The target is a bacterial CatB-related O-acetyltransferase: MAGRDERKERDLAWLERNELRRVLPRYAIGRGSYGNPSVQFEDEGGVLVVGQFCSIAEGVQILLGGEHRADWVTTYPFNVRLRSAWGIAGHPRSKGDVVIGHDVWVGMDVVIMSGVTIGNGAVIGARAVVTRDVPAYGIVAGNPARLVRYRFEAETIARLQALAWWDWPDERIERFVPLMLSGDVAGFLRAAGG

The starting binder is a nanobody: DVQLVESGGGLVQAGGSLRLSCAASGFTVSKYDLYWGRQAPGKGREWVSGILWYDGATAYASSVKGRFTISRDNAKNTLYLQMNNLKPEDTALYYCARADYSPFKSDYWGQGTQVTVSS

Computed backbone of the complex, before any changes:
Amino acid sequence: MAGRDERKERDLAWLERNELRRVLPRYAIGRGSYGNPSVQFEDEGGVLVVGQFCSIAEGVQILLGGEHRADWVTTYPFNVRLRSAWGIAGHPRSKGDVVIGHDVWVGMDVVIMSGVTIGNGAVIGARAVVTRDVPAYGIVAGNPARLVRYRFEAETIARLQALAWWDWPDERIERFVPLMLSGDVAGFLRAAGG
Amino acid sequence: DVQLVESGGGLVQAGGSLRLSCAASGFTVSKYDLYWGRQAPGKGREWVSGILWYDGATAYASSVKGRFTISRDNAKNTLYLQMNNLKPEDTALYYCARADYSPFKSDYWGQGTQVTVSS
Repeated sequence: MAGRDERKERDLAWLERNELRRVLPRYAIGRGSYGNPSVQFEDEGGVLVVGQFCSIAEGVQILLGGEHRADWVTTYPFNVRLRSAWGIAGHPRSKGDVVIGHDVWVGMDVVIMSGVTIGNGAVIGARAVVTRDVPAYGIVAGNPARLVRYRFEAETIARLQALAWWDWPDERIERFVPLMLSGDVAGFLRAAGG
Repeated sequence: DVQLVESGGGLVQAGGSLRLSCAASGFTVSKYDLYWGRQAPGKGREWVSGILWYDGATAYASSVKGRFTISRDNAKNTLYLQMNNLKPEDTALYYCARADYSPFKSDYWGQGTQVTVSS
């Protein structure tokens, strides 16, 4: 057996074990997304939503809450510590749901904060800390994460989003894979009717 | 609830102008990528123009470049399409839409406004 075929078999087995729907069955997750992120503070009211065909690298953490109140007199959770204060709500807080769109690449050791929406086709650089929404097809990096550039010009982004190839049936996706695995975005859009 | 309501369509002579409006409610227009599409009778939907939320960059289909201008007014929560030098082939139902990122939601769009260009 050729060594390249053995490596691809191992990689495929890993993807199948780490299908995100299997790893995180409690959340709404699209077809083809994979990874094994650590989802924290799951019982604080926020939910995770992930689109189709996302690649989530190792060491990614997604925080659905756990934010102490730096805008209150104290950051200490007296409303847990003291039984007499159990009725006081609002600490810790969640800024809301985390939404990851379609065709997103989340790099190694990224942290995503609660209430963040990551647009379709975005790229999150390794070890970024995402504290704000990420635009579609934006490449962000750093702590806090900031836009480095877009993957494509505005017209291309608009056409790819309208085409929404991630919603295609598997058979159509397979036919277009040779173009999708290339730098010829204009040719892909032309052939797909976008 | 998210709503998009288009207006400003009508009957116009070739070479004339129209300004379409898309009033949005249930979301803030400056926080979403928005676009105009159109559908002529017996034809599929055609993307016309878009505006990206992050930097306000605009894009146009080749058939309308130089004639149409997309813009937004964040204070009025409204998207616009200025259409100049209209041609009979611009006759269509024009609709605005908001891109959505959820795996289980389609794009939000309005019911549209009819533009008819007579020769």

The site spans a target helix carrying A154, E155, I157 and Q161, and loops around G30, G51, G101, N120 and P135. Numbering is sequential along each chain, not by an antibody scheme. Nothing here is measured; all structures and effects on binding are computed. Each round alters the current lead, initially the starting nanobody, and its swaps are kept only if the variant comes out ahead.

## Round 1

Binder W53, in CDR2, rests against target D133 and P135, while T58 has no steady partner. How would you describe the impact of W53L+T58F on binding?

Strongly negative, the prediction says. No reliable bound arrangement emerges. Leucine may cover the loop less well than tryptophan, but neither swap is tested alone.

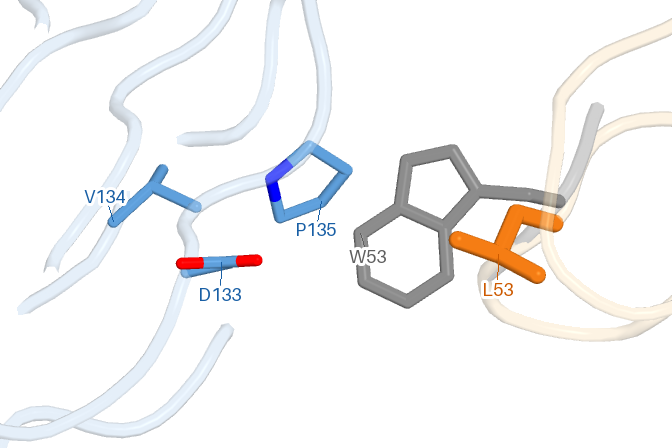
W53L is shown with the old side chain gray, the new one orange, and target D133, V134 and P135 blue. Each close-up shows one of several predicted models, with close polar atoms joined by dashes; the text goes by what most predictions agree on, which may be fewer bonds.

## Round 2

Binder D100, in CDR3, grazes target N120; binder T58 and K105 make no lasting contact. Does T58K+D100G+K105S improve recognition of the target?

No, predicted recognition worsens sharply. The nanobody cannot be placed with confidence. Glycine might loosen CDR3, though the old contacts explain little.

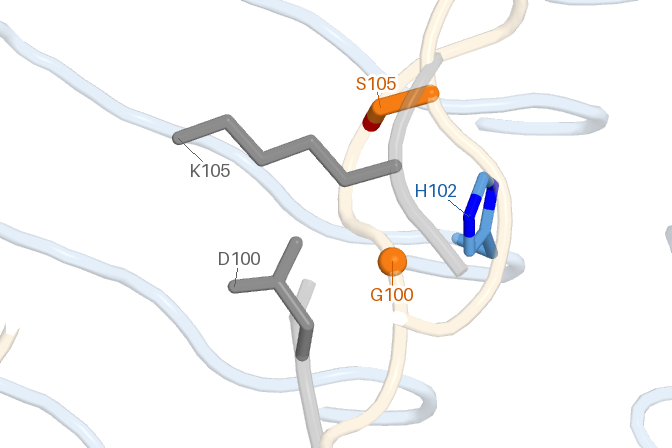
D100G and K105S appear with target H102.

## Round 3

Binder D33 hydrogen-bonds to target Q161, D55 brushes target Y150, and A59 meets target A154 and E155. Does D33F+D55W+A59N make this a weaker binder?

Yes, it is predicted to be far weaker. No convincing complex forms. A lost hydrogen bond or the added bulk could be responsible.

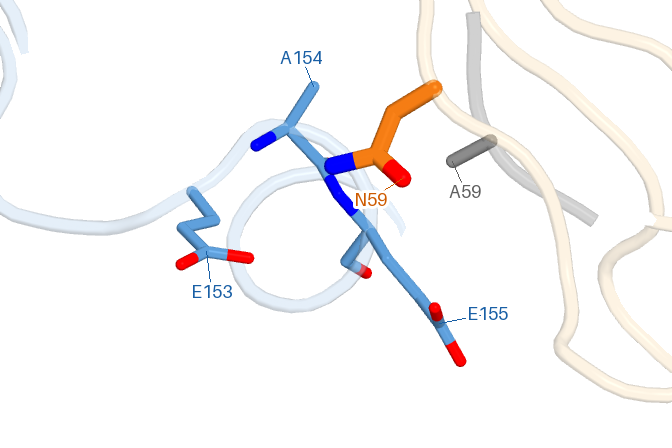
A59N appears with target E153, A154 and E155.

## Round 4

D33N alters only the CDR1 aspartate that bonds to target Q161. Should you worry that it might wreck binding?

Yes, binding is predicted to worsen greatly. The binder finds no dependable position. Asparagine is nearly the same size, so the site probably needs aspartate's charge or its paired acceptor oxygens.

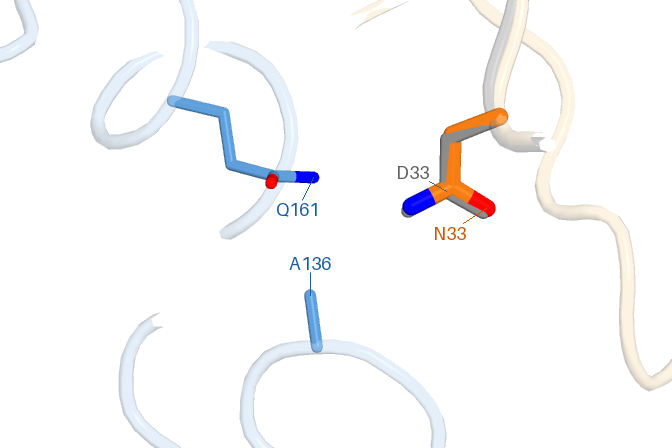
D33N is laid onto the earlier pose, with target A136 and Q161.

## Round 5

Binder D100 only skims target N120. Would D100S hurt the binder's grip?

No, it should improve it greatly, by the prediction, and this variant becomes the current lead. S100 makes backbone hydrogen bonds to target H102 and N120. Binder Y101 gains target V99, while P103 loses target V50. A small, uncharged side chain plausibly lets CDR3 settle against these loops.

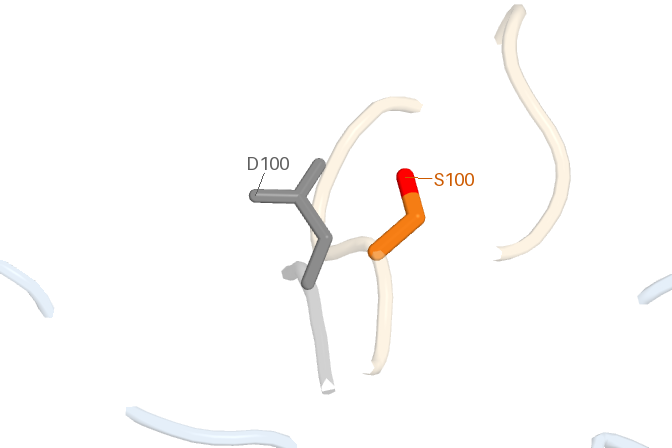
D100S is shown with no target residue close enough to draw.

## Round 6

Along the target helix, binder Y35 touches A162, and binder L52 touches A154 and I157. What impact does Y35G+L52H have on binding?

A large negative one is expected. No trustworthy pose remains. Removing a ring and making position 52 more polar may both erode nonpolar packing.

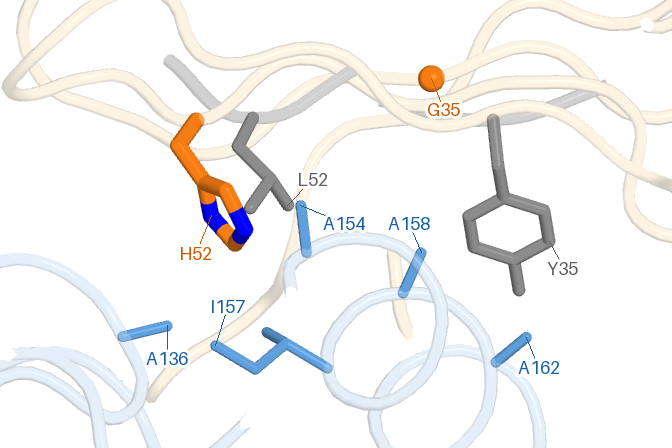
L52H and Y35G appear with target A136, A154, I157, A158 and A162.

## Round 7

Binder Y101 nestles among target V99, G101, T117, G119 and N120. Does Y101K confer better recognition?

No, modelled recognition worsens. K101 keeps target T117 and forms a salt bridge with target D133, but the pose shifts. CDR3 gains contacts at target H102 and I29, while contacts with the target helix at I157, R159 and A162 disappear. The charge pair apparently cannot repay the lost packing.

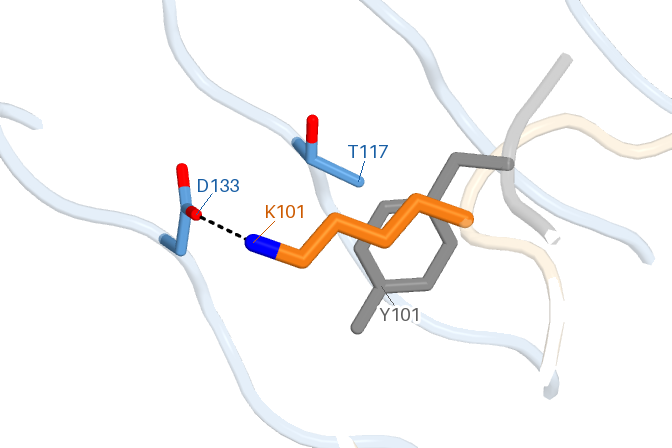
Y101K appears with target T117 and D133, the old binder laid onto the new pose.

## Round 8

Binder Y54, in CDR2, lies against target P135 and L147. Does Y54E make the nanobody a weaker binder?

Yes, much weaker in the prediction. Its placement becomes uncertain, probably because a charged glutamate suits this nonpolar patch poorly.

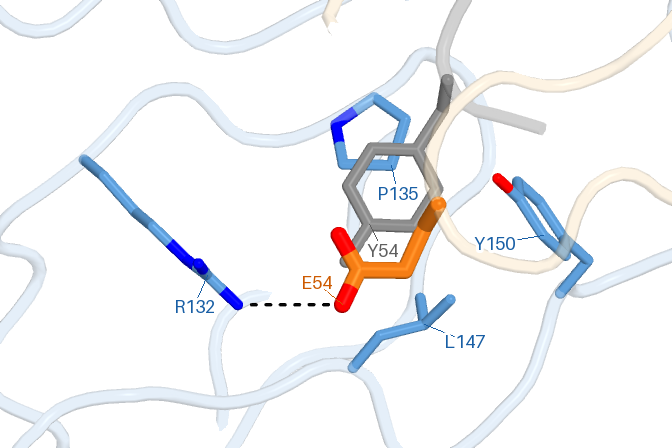
Y54E appears with target R132, P135, L147 and Y150.

## Round 9

Binder L52 meets the target helix, Y54 covers target P135 and L147, and Y101 sits by target T117 and N120. Is there reason to fear that L52K+Y54F+Y101T wrecks binding?

Yes, predicted binding falls steeply. No credible complex results. Charge at 52 and a lost ring at 101 are plausible causes, but their effects cannot be separated from that of Y54F.

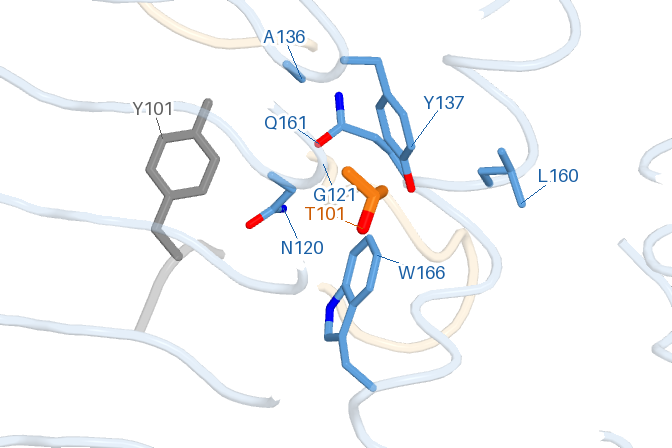
Y101T is laid onto the earlier pose, with target N120, G121, A136, Y137, L160, Q161 and W166.

## Round 10

Binder D33 bonds to target Q161, and P103 fits against target A28, I29, G30, V49 and G51. Would D33T+P103W hurt the grip?

Yes, it is expected to weaken severely. The binding geometry is unresolved. Threonine may miss the hydrogen bond, and tryptophan may overfill proline's niche.

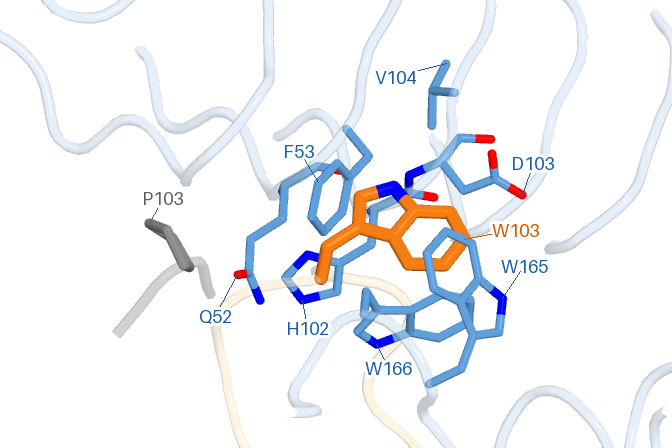
P103W is laid onto the earlier pose, with target Q52, F53, H102, D103, V104, W165 and W166.

## Round 11

Binder Y54 covers target P135 and L147, S102 makes a backbone hydrogen bond to target H102, and F104 touches target A28. How would you describe the effect of Y54G+S102A+F104G?

Very negative for predicted binding. No clear docking position survives. Two rings give way to glycine, likely costing both contact surface and loop rigidity.

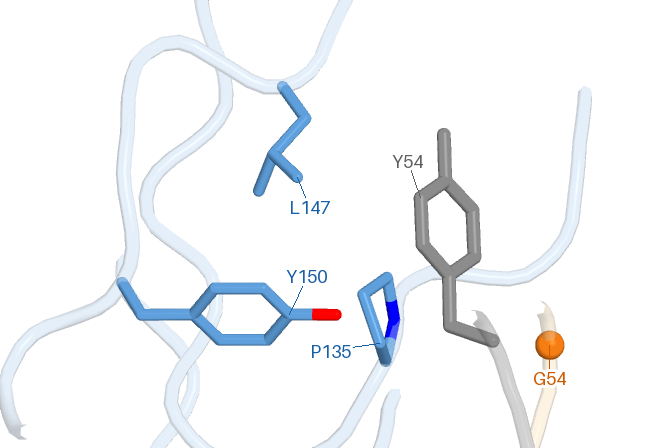
Y54G is laid onto the earlier pose, with target P135, L147 and Y150.

## Round 12

D33L+P103D replaces the binder's partner for target Q161 and its proline beside target G30 and G51. Does recognition improve?

No, computed recognition is far worse. There is no reliable pose to inspect. Leucine's side chain cannot hydrogen-bond, and aspartate may be costly to bury.

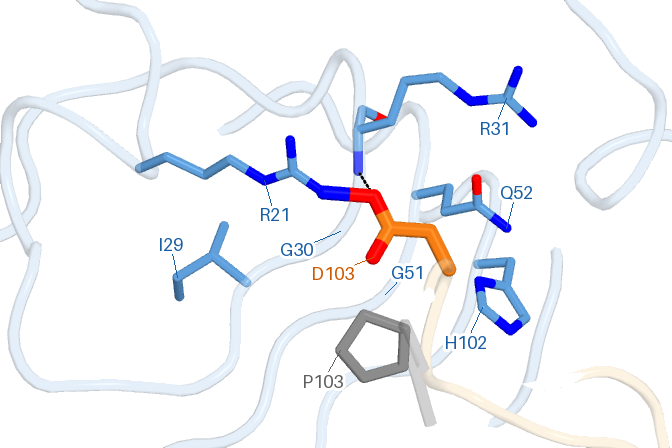
P103D appears with target R21, I29, G30, R31, G51, Q52 and H102.

## Round 13

Binder A59 touches target E155, and binder D107 sits near the like-charged target D167. Does A59Y+D107V make a weaker binder?

Yes, weaker as modelled. Y59 spreads over target A154, E155 and A158, while V107 hardly reaches target Q161 and A162. Binder Y35 and L52 change partners, and framework K65 loses its salt bridge to target E155. This rearrangement may outweigh any relief from repulsion.

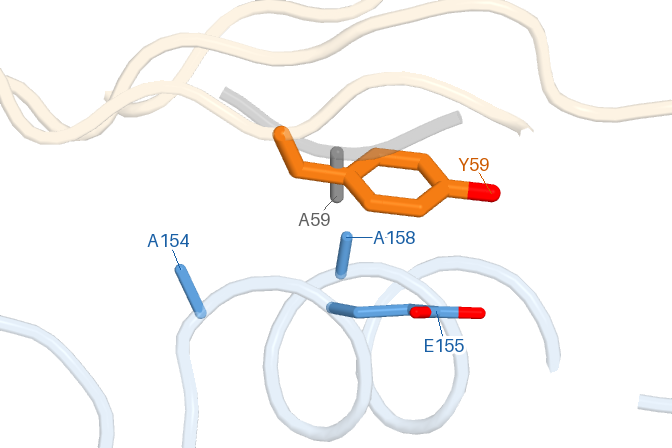
A59Y appears with target A154, E155 and A158.

## Round 14

Binder P103 tucks against target A28, I29, G30, V49 and G51. Should you worry about P103G?

Yes, a large loss of binding is predicted. G103 merely brushes target G30, G51, Q52 and H102. The backbone bonds from binder S100 to target N120 and from binder S102 to target H102 vanish, suggesting that proline both fills space and braces CDR3.

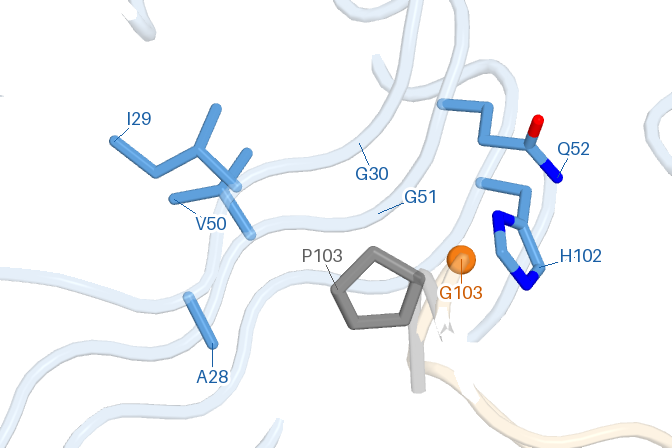
P103G appears with target A28, I29, G30, V50, G51, Q52 and H102.

## Round 15

Binder L52 contacts target A154 and I157, F104 contacts target A28, and D107 lies near target D167. Would L52F+F104Y+D107H hurt the grip?

No, the predicted grip improves, making this the current lead. F52 adds target A158, Y104 keeps target A28, and binder A59 regains target A154. H107 has no steady partner. Reduced repulsion or extra packing may help, but no swap is isolated.

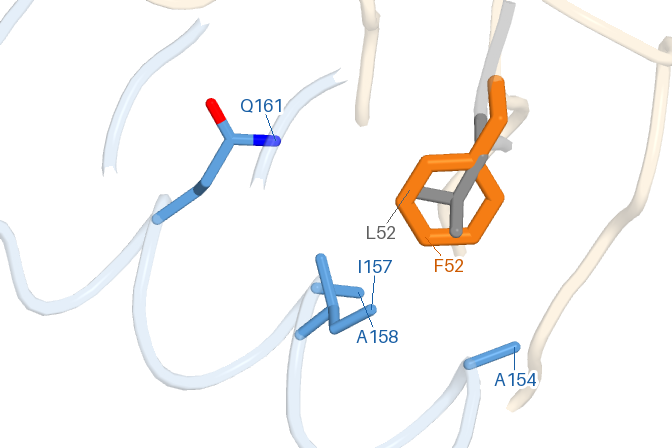
L52F appears with target A154, I157, A158 and Q161.

## Round 16

Binder F52 leans on target A154, I157 and A158, while H107 holds nothing consistently. What is the impact of F52L+H107N?

Positive, by the prediction, and both swaps join the current lead. The restored L52 meets target Y150, A154 and I157, and N107 hydrogen-bonds to the backbone of target Q161. Binder K31 gains a salt bridge with target D133, and binder A99 reaches target Q161. The new polar contacts may explain the gain, though the swaps are tested only together.

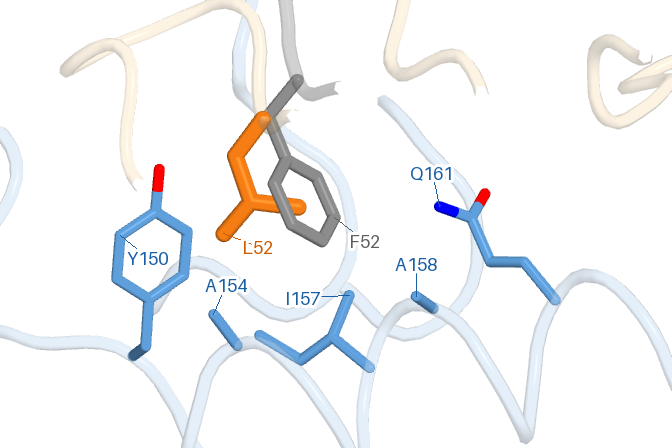
F52L appears with target Y150, A154, I157, A158 and Q161.

## Round 17

Binder D33 still bonds to target Q161, now alongside N107. Does D33N improve recognition in this setting?

No, predicted recognition worsens, though less than in round 4. N33 only grazes target A136, I157 and Q161. Binder N107 adds a bond to the backbone of target A162, which seems insufficient to replace aspartate's.

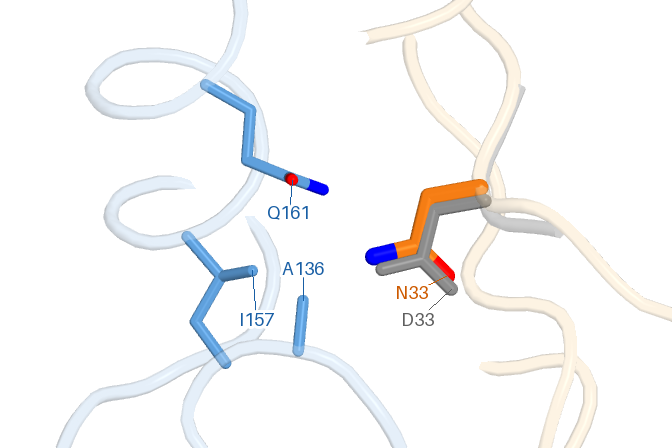
D33N appears with target A136, I157 and Q161.

## Round 18

Binder S100 bonds through its backbone to target H102 and N120. Does S100V make a weaker binder?

Yes, far weaker by the prediction. V100 keeps those bonds, but binder K31 loses its bridge to target D133, and P103 loses target V49. Branched, nonpolar valine may disturb the loops, though the local contacts do not explain so large a drop.

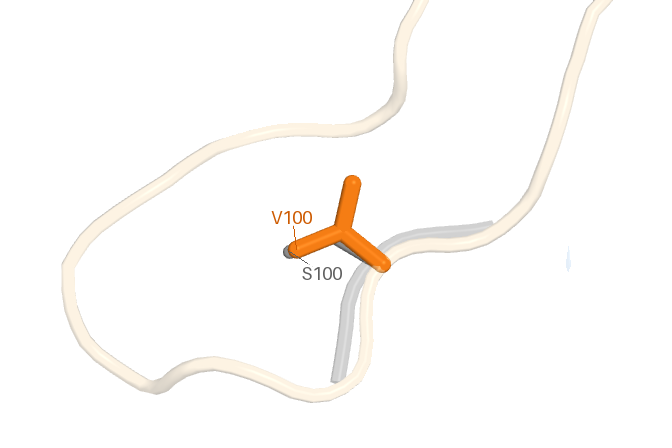
S100V is shown with no target residue close enough to draw.

## What the target wants

The best design comes from round 16 and carries D100S+F104Y+D107N, with predicted binding far better than at the start: DVQLVESGGGLVQAGGSLRLSCAASGFTVSKYDLYWGRQAPGKGREWVSGILWYDGATAYASSVKGRFTISRDNAKNTLYLQMNNLKPEDTALYYCARASYSPYKSNYWGQGTQVTVSS

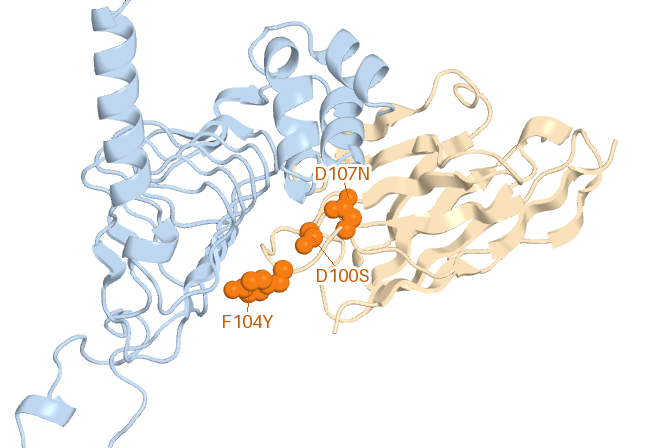
The whole final complex shows the target pale blue, the binder pale orange, and side chains that differ from the start as orange spheres.

In the binder's CDR3, the predictions favor a small, neutral, polar serine at 100, tyrosine at 101 and rigid proline at 103, with backbone bonds to target H102 and N120. Around target Q161, they favor aspartate at binder 33 and, less certainly, neutral asparagine at 107. They also favor tyrosine at 54 over target P135 and L147.

Binder Y35, W47 and L52 cover the helix, and W53 and Y104 rest on loops, although none is tested alone. The predictions argue against charge replacing the rings at 54 or 101, glycine at 103, aspartate or valine at 100, and even the conservative asparagine at 33.